Mutating a minibinder against a bacterial YCII-related domain-containing protein

The binder covers a mostly helical surface of its target, a bacterial YCII-related domain-containing protein. Methionine, valine, proline and leucine form a hydrophobic strip there, with glutamates alongside and arginines at one end.

Target sequence: MEATRVTREQVLEASKGMLQKQFYVVFSKPTNGIGPVMENVPVHLEHQRKIEREGILVAAGPHWTDDEKFWDGEGMFVIRASSTEQARELAAADPMHQCGARSFTVRPWLVNEGRLDLRIEFSTGKMTLD

Starting binder, 88 residues: SLKETLKIIEKGGLSSEELVSIYLYLAREVAEALDEDTDDEEILELIMKSLELLRERAKEKGNKDVERYAKKAIKVHSEYVEKVDRRR

Binder helix 2 runs from target M38 to R53, while helix 4 covers target G35, M38, E39 and V43. All structures and binding effects here are computed rather than measured. Each mutant is built on, and compared with, the best design so far, called the parent sequence.

1. D35A removes a helix 2 aspartate that forms salt bridges with target R49 and R53. Predicted binding is essentially unchanged, so the parent sequence stays. The alanine still touches target R49 and its backbone hydrogen-bonds to target R53, while binder E36 gains a bridge to that same R53, probably compensating for the lost charge.

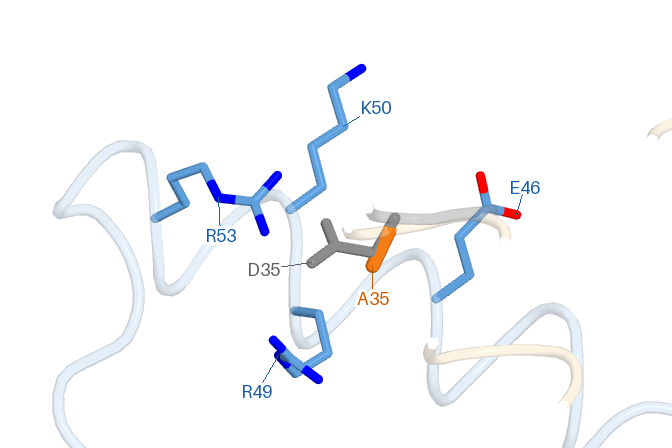
D35A beside target E46, R49, K50 and R53, with the old side chain gray, the new one orange and target residues blue. The close-ups each come from a single predicted structure, whose polar contacts are dashed; the description keeps to bonds found in a majority of the models.

2. D35Y replaces the same partner of target R49 and R53 with an aromatic ring. This is predicted to impair binding severely, and no reliable pose emerges. Since alanine is tolerated, bulk is a likelier problem than lost charge.

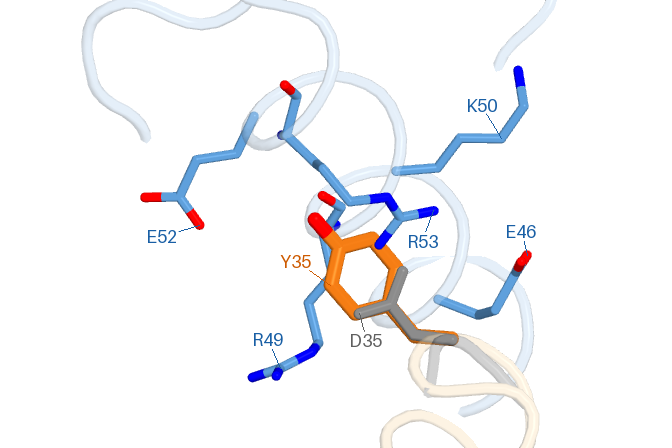
D35Y laid onto the parent's pose, near target E46, R49, K50, E52 and R53.

3. L34R changes a helix 2 leucine resting against target E46. Binding is predicted to stay about level, and the mutation is not kept. Arginine preserves the contact and adds a salt bridge, whose benefit may be offset by the cost of desolvating both charges.

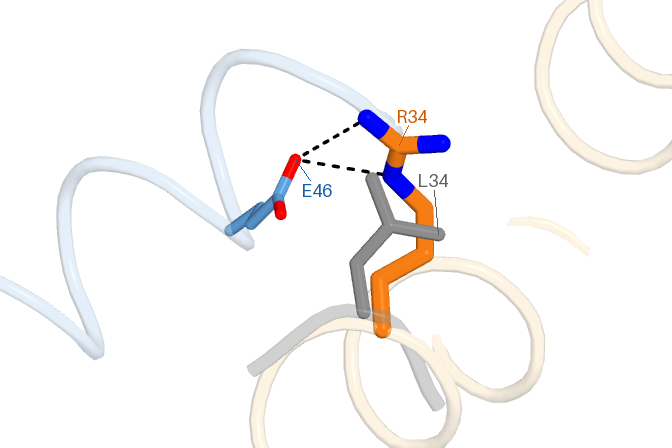
L34R next to target E46.

4. R28Y and V30W alter helix 2, where R28 grazes target L45 and V30 sits against target P42. The pair is predicted to impair binding. The complex is too uncertain to show new contacts; tryptophan may be too large beside the proline, though neither mutation is tested alone.

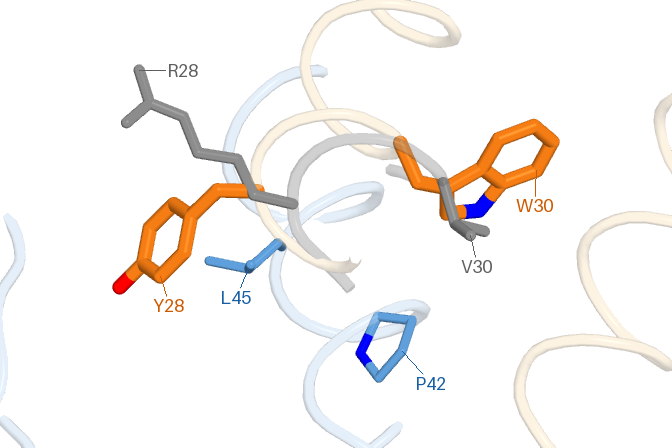
V30W and R28Y with target P42 and L45.

5. L24F, A27L, V30S and E36D span helix 2. L24 touches target M38, A27 target V41 and P42, and V30 target P42, while E36 pairs with target R49. Together they are predicted to impair binding greatly, leaving no dependable pose. Leucine could crowd the space alanine fills, but the blame cannot be apportioned.

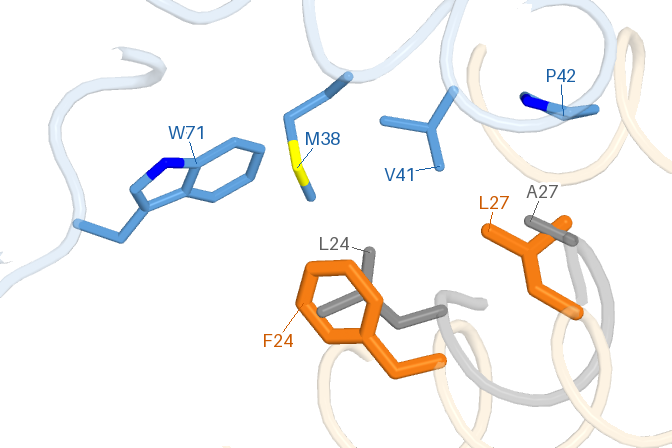
A27L and L24F among target M38, V41, P42 and W71.

6. R68P and Y69F lie in helix 4, where R68 forms a salt bridge with target E39 and Y69 covers target G35, M38 and E39. Predicted binding is badly impaired, and the binder's placement becomes uncertain. Proline removes the charge and probably distorts the helix, although losing the tyrosine hydroxyl may also count.

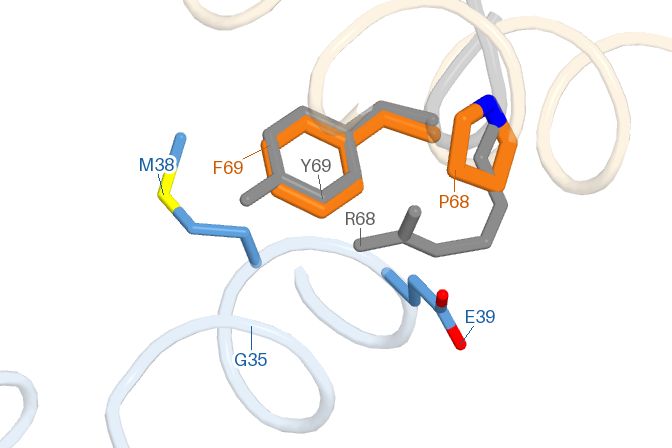
Y69F and R68P opposite target G35, M38 and E39.

7. L24F and A27Y enlarge the leucine on target M38 and the alanine on target V41 and P42. The combination is predicted to impair binding sharply, with no trustworthy complex. Like mutant 5, it combines F24 with a bigger residue 27, so crowding at either position is plausible.

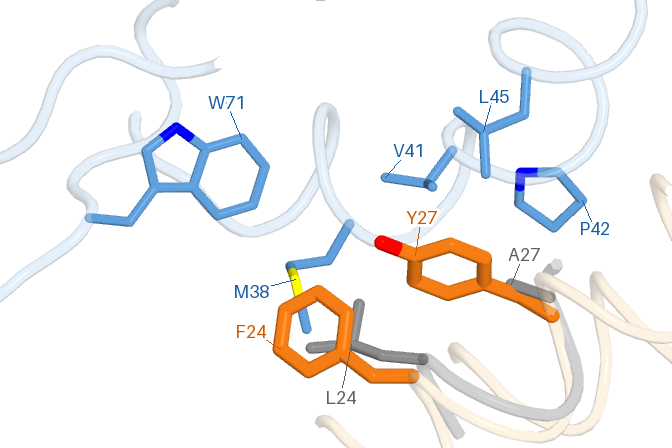
A27Y and L24F with target M38, V41, P42, L45 and W71.

8. L34Y, D35P, R68L and K72I affect both contact helices. L34 touches target E46, D35 bridges to target R49 and R53, and R68 pairs with target E39, which K72 only brushes. This mutant is predicted to impair binding heavily and cannot be placed reliably. Lost charge pairs and a proline in helix 2 are both reasonable suspects.

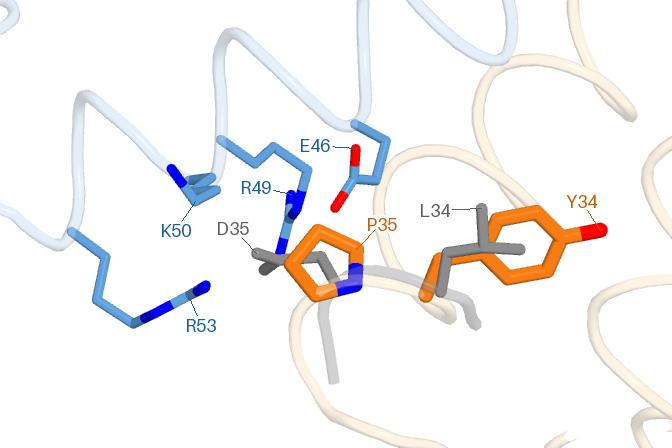
D35P and L34Y laid onto the parent's pose, by target E46, R49, K50 and R53.

9. E36V and K72R change the glutamate paired with target R49 and the lysine skimming target E39. They make little predicted difference to binding, and neither is retained. Valine has no lasting target contact, while arginine lies against target E39 and hydrogen-bonds to target N40, so a loss and a gain may cancel.

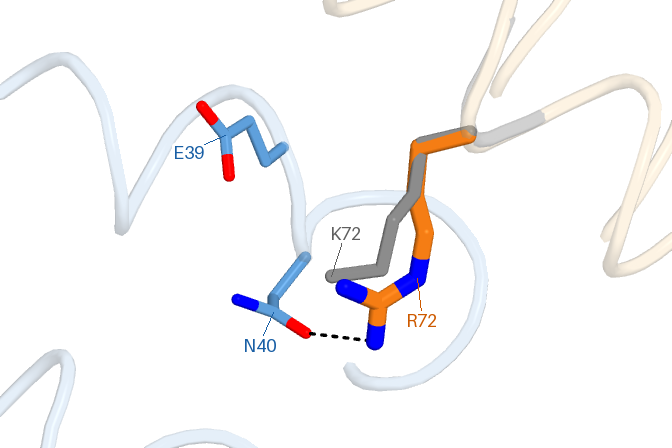
K72R beside target E39 and N40.

10. L34Y and K72N replace the leucine on target E46 and the lysine near target E39. These mutations are predicted to impair binding. Without a clear pose the cause is uncertain: tyrosine may fit poorly, or the short, neutral asparagine may lose an attraction to the glutamate.

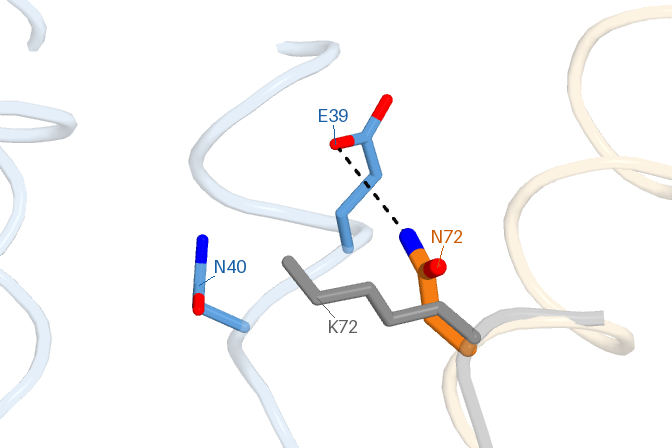
K72N near target E39 and N40.

11. A27L and R68K change the alanine against target V41 and P42 and the arginine bridging to target E39. Binding is predicted to be strongly impaired, and no convincing pose results. Every mutant so far that enlarges residue 27 fares badly, suggesting a tight fit there, though lysine may also be a poor substitute at 68.

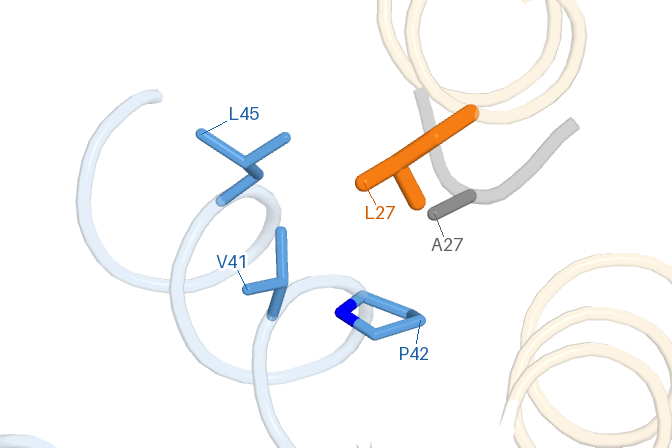
A27L facing target V41, P42 and L45.

12. K11R, L34R, D35A and M48E come together. K11 in helix 1 and M48 in helix 3 have no stable target contact; L34 touches target E46, and D35 pairs with target R49 and R53. The set is predicted to improve binding greatly and becomes the parent sequence. R34 bridges to target E46, the A35 backbone hydrogen-bonds to target R53, binder E36 also reaches that arginine, and binder A31 picks up target P42. Yet L34R and D35A are each neutral alone, so these contacts do not fully explain the gain. The two may cooperate, or the other mutations may help the fold.

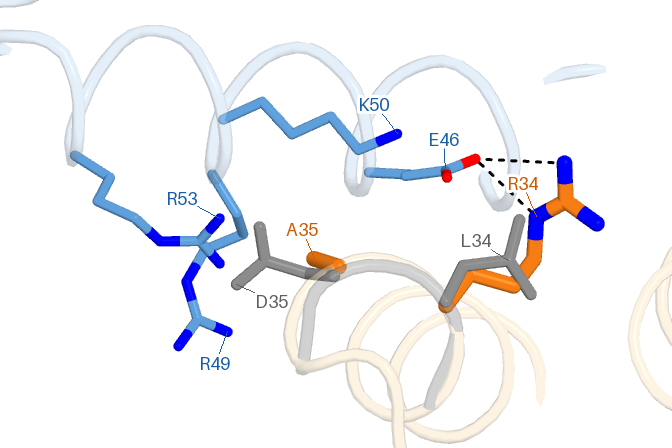
D35A and L34R with target E46, R49, K50 and R53.

13. Y23D, R28L, Y69H and K72R involve helices 2 and 4. Y23 rests on target M38 and hydrogen-bonds to its backbone, R28 grazes target L45, and Y69 covers target G35, M38 and E39. In this parent, K72 touches target E39 and hydrogen-bonds to target N40. The changes are predicted to impair binding severely, with the pose left unresolved. Losing both tyrosines likely strips away the packing around target M38.

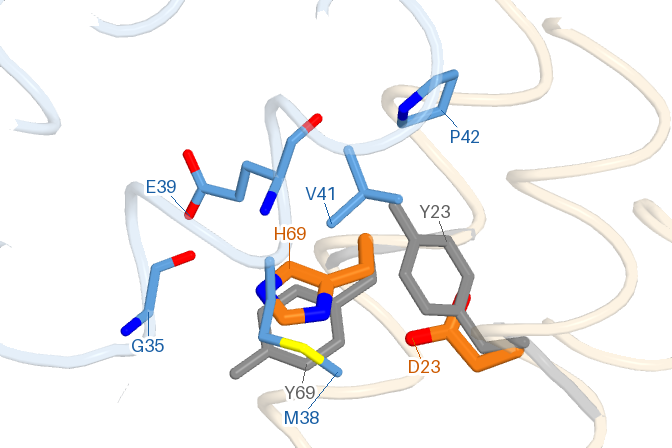
Y23D and Y69H laid onto the parent's pose, around target G35, M38, E39, V41 and P42.

14. A27I, V30L, E36Q and Y69F are next. A27 and V30 share target P42, E36 pairs with target R49 and R53, and Y69 lies over target G35, M38 and E39. Predicted binding is greatly impaired, and no new contacts can be trusted. Crowding at the proline again seems likely, perhaps compounded by the lost charge and hydroxyl.

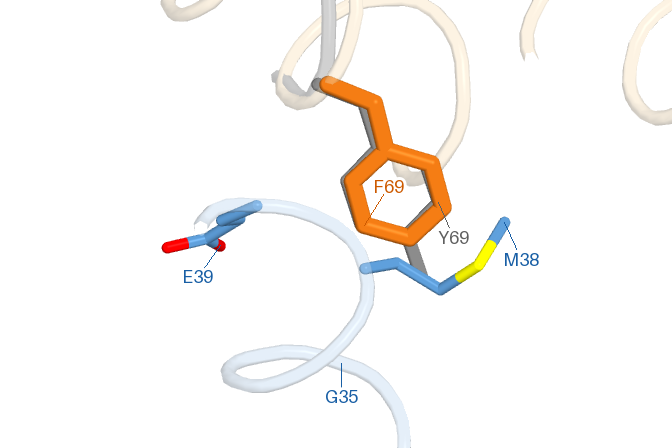
Y69F beside target G35, M38 and E39.

15. E36D shortens the helix 2 acid that bridges to target R49 and R53. It is predicted to improve binding and joins the parent sequence. Aspartate keeps both bridges and now also nestles against target R49, as does binder E32. The shorter side chain probably holds its charge more snugly, which suggests it is not the culprit in mutant 5.

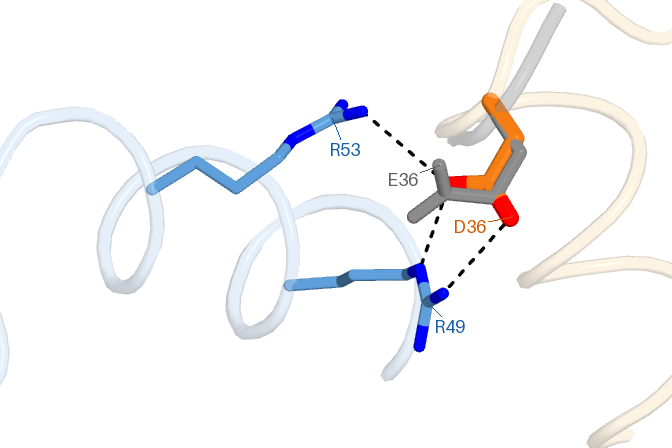
E36D with target R49 and R53.

16. L24M, R28L, A31T and R34L all fall in helix 2. L24 touches target M38, R28 brushes target L45, A31 sits among target P42, L45 and E46, and R34 bridges to target E46. This set is predicted to impair binding markedly, giving no reliable complex. The branched threonine may not fit alanine's niche, and leucine at 34 cannot form the salt bridge.

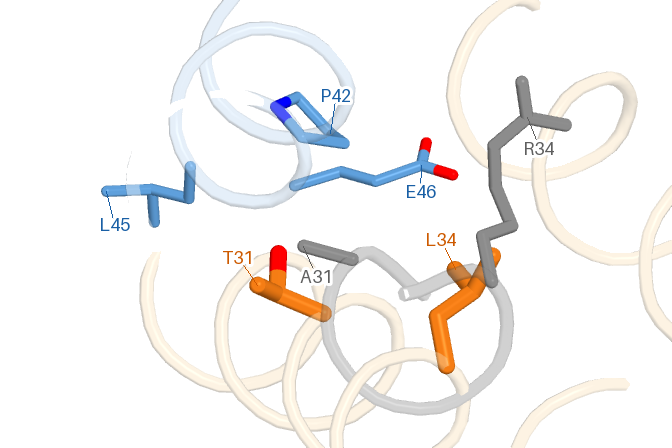
A31T and R34L near target P42, L45 and E46.

17. A35Y and D36E change an alanine that touches target E46 and R49, with a backbone hydrogen bond to target R53, and the aspartate pairing with both arginines. Binding is predicted to be severely impaired, and the pose is uncertain. D36E undoes the previous gain, while tyrosine at 35 echoes mutant 2, again suggesting too little room.

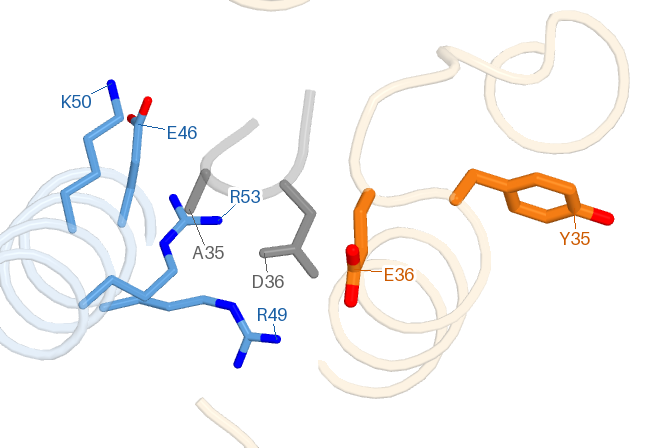
A35Y and D36E laid onto the parent's pose, by target E46, R49, K50 and R53.

18. V20T and L24F alter helix 2, where V20 only grazes target M38 and L24 leans on it. The pair is predicted to improve binding and is kept. T20 remains marginal, whereas F24 reaches target M38, V41 and the loop residue W71. Broader hydrophobic packing is a plausible reason, although the mutations are not separated. The losses in mutants 5 and 7 therefore probably come from the changes accompanying L24F.

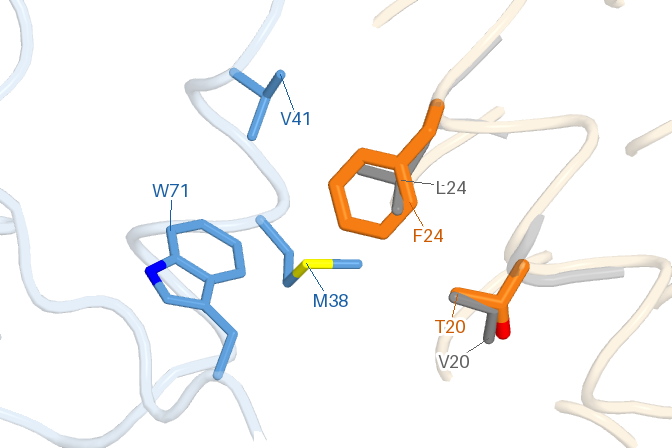
L24F and V20T with target M38, V41 and W71.

The best design overall is mutant 18, carrying K11R, V20T, L24F, L34R, D35A, E36D and M48E. It is predicted to bind far better than the start, with a confidently modelled interface.

Final binder: SLKETLKIIERGGLSSEELTSIYFYLAREVAEARADDTDDEEILELIEKSLELLRERAKEKGNKDVERYAKKAIKVHSEYVEKVDRRR

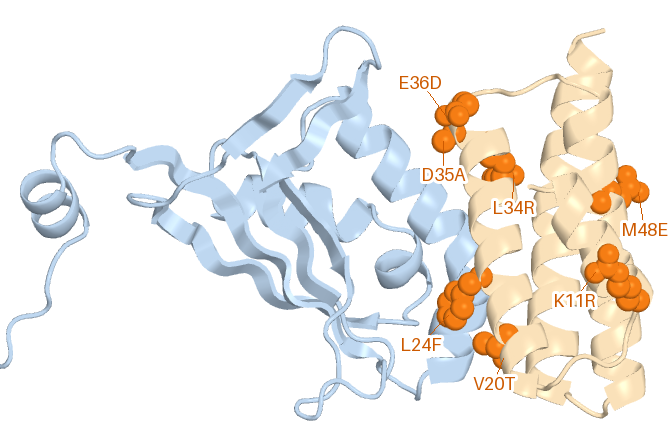
The whole final complex, with the target pale blue, the binder pale orange and side chains that differ from the start as orange spheres.

For this target, the predictions favor aromatic residues around target M38: binder Y23 with its hydrogen bond to the target backbone, Y69, and F24 extending to target V41 and W71. Along the middle of helix 2 they favor compact side chains, with A27, V30 and A31 fitting around target P42. Every mutant enlarging these fares worse, though always alongside other mutations.

Elsewhere they favor complementary charges: binder E32 toward target R49, a short D36 toward target R49 and R53, R34 toward target E46, and R68 and K72 near target E39. Binder position 35 can do without its charge but appears to need a small side chain. The predictions argue against bulk at 27 or 35 and, less directly, against prolines in the contact helices or replacing the tyrosines around target M38.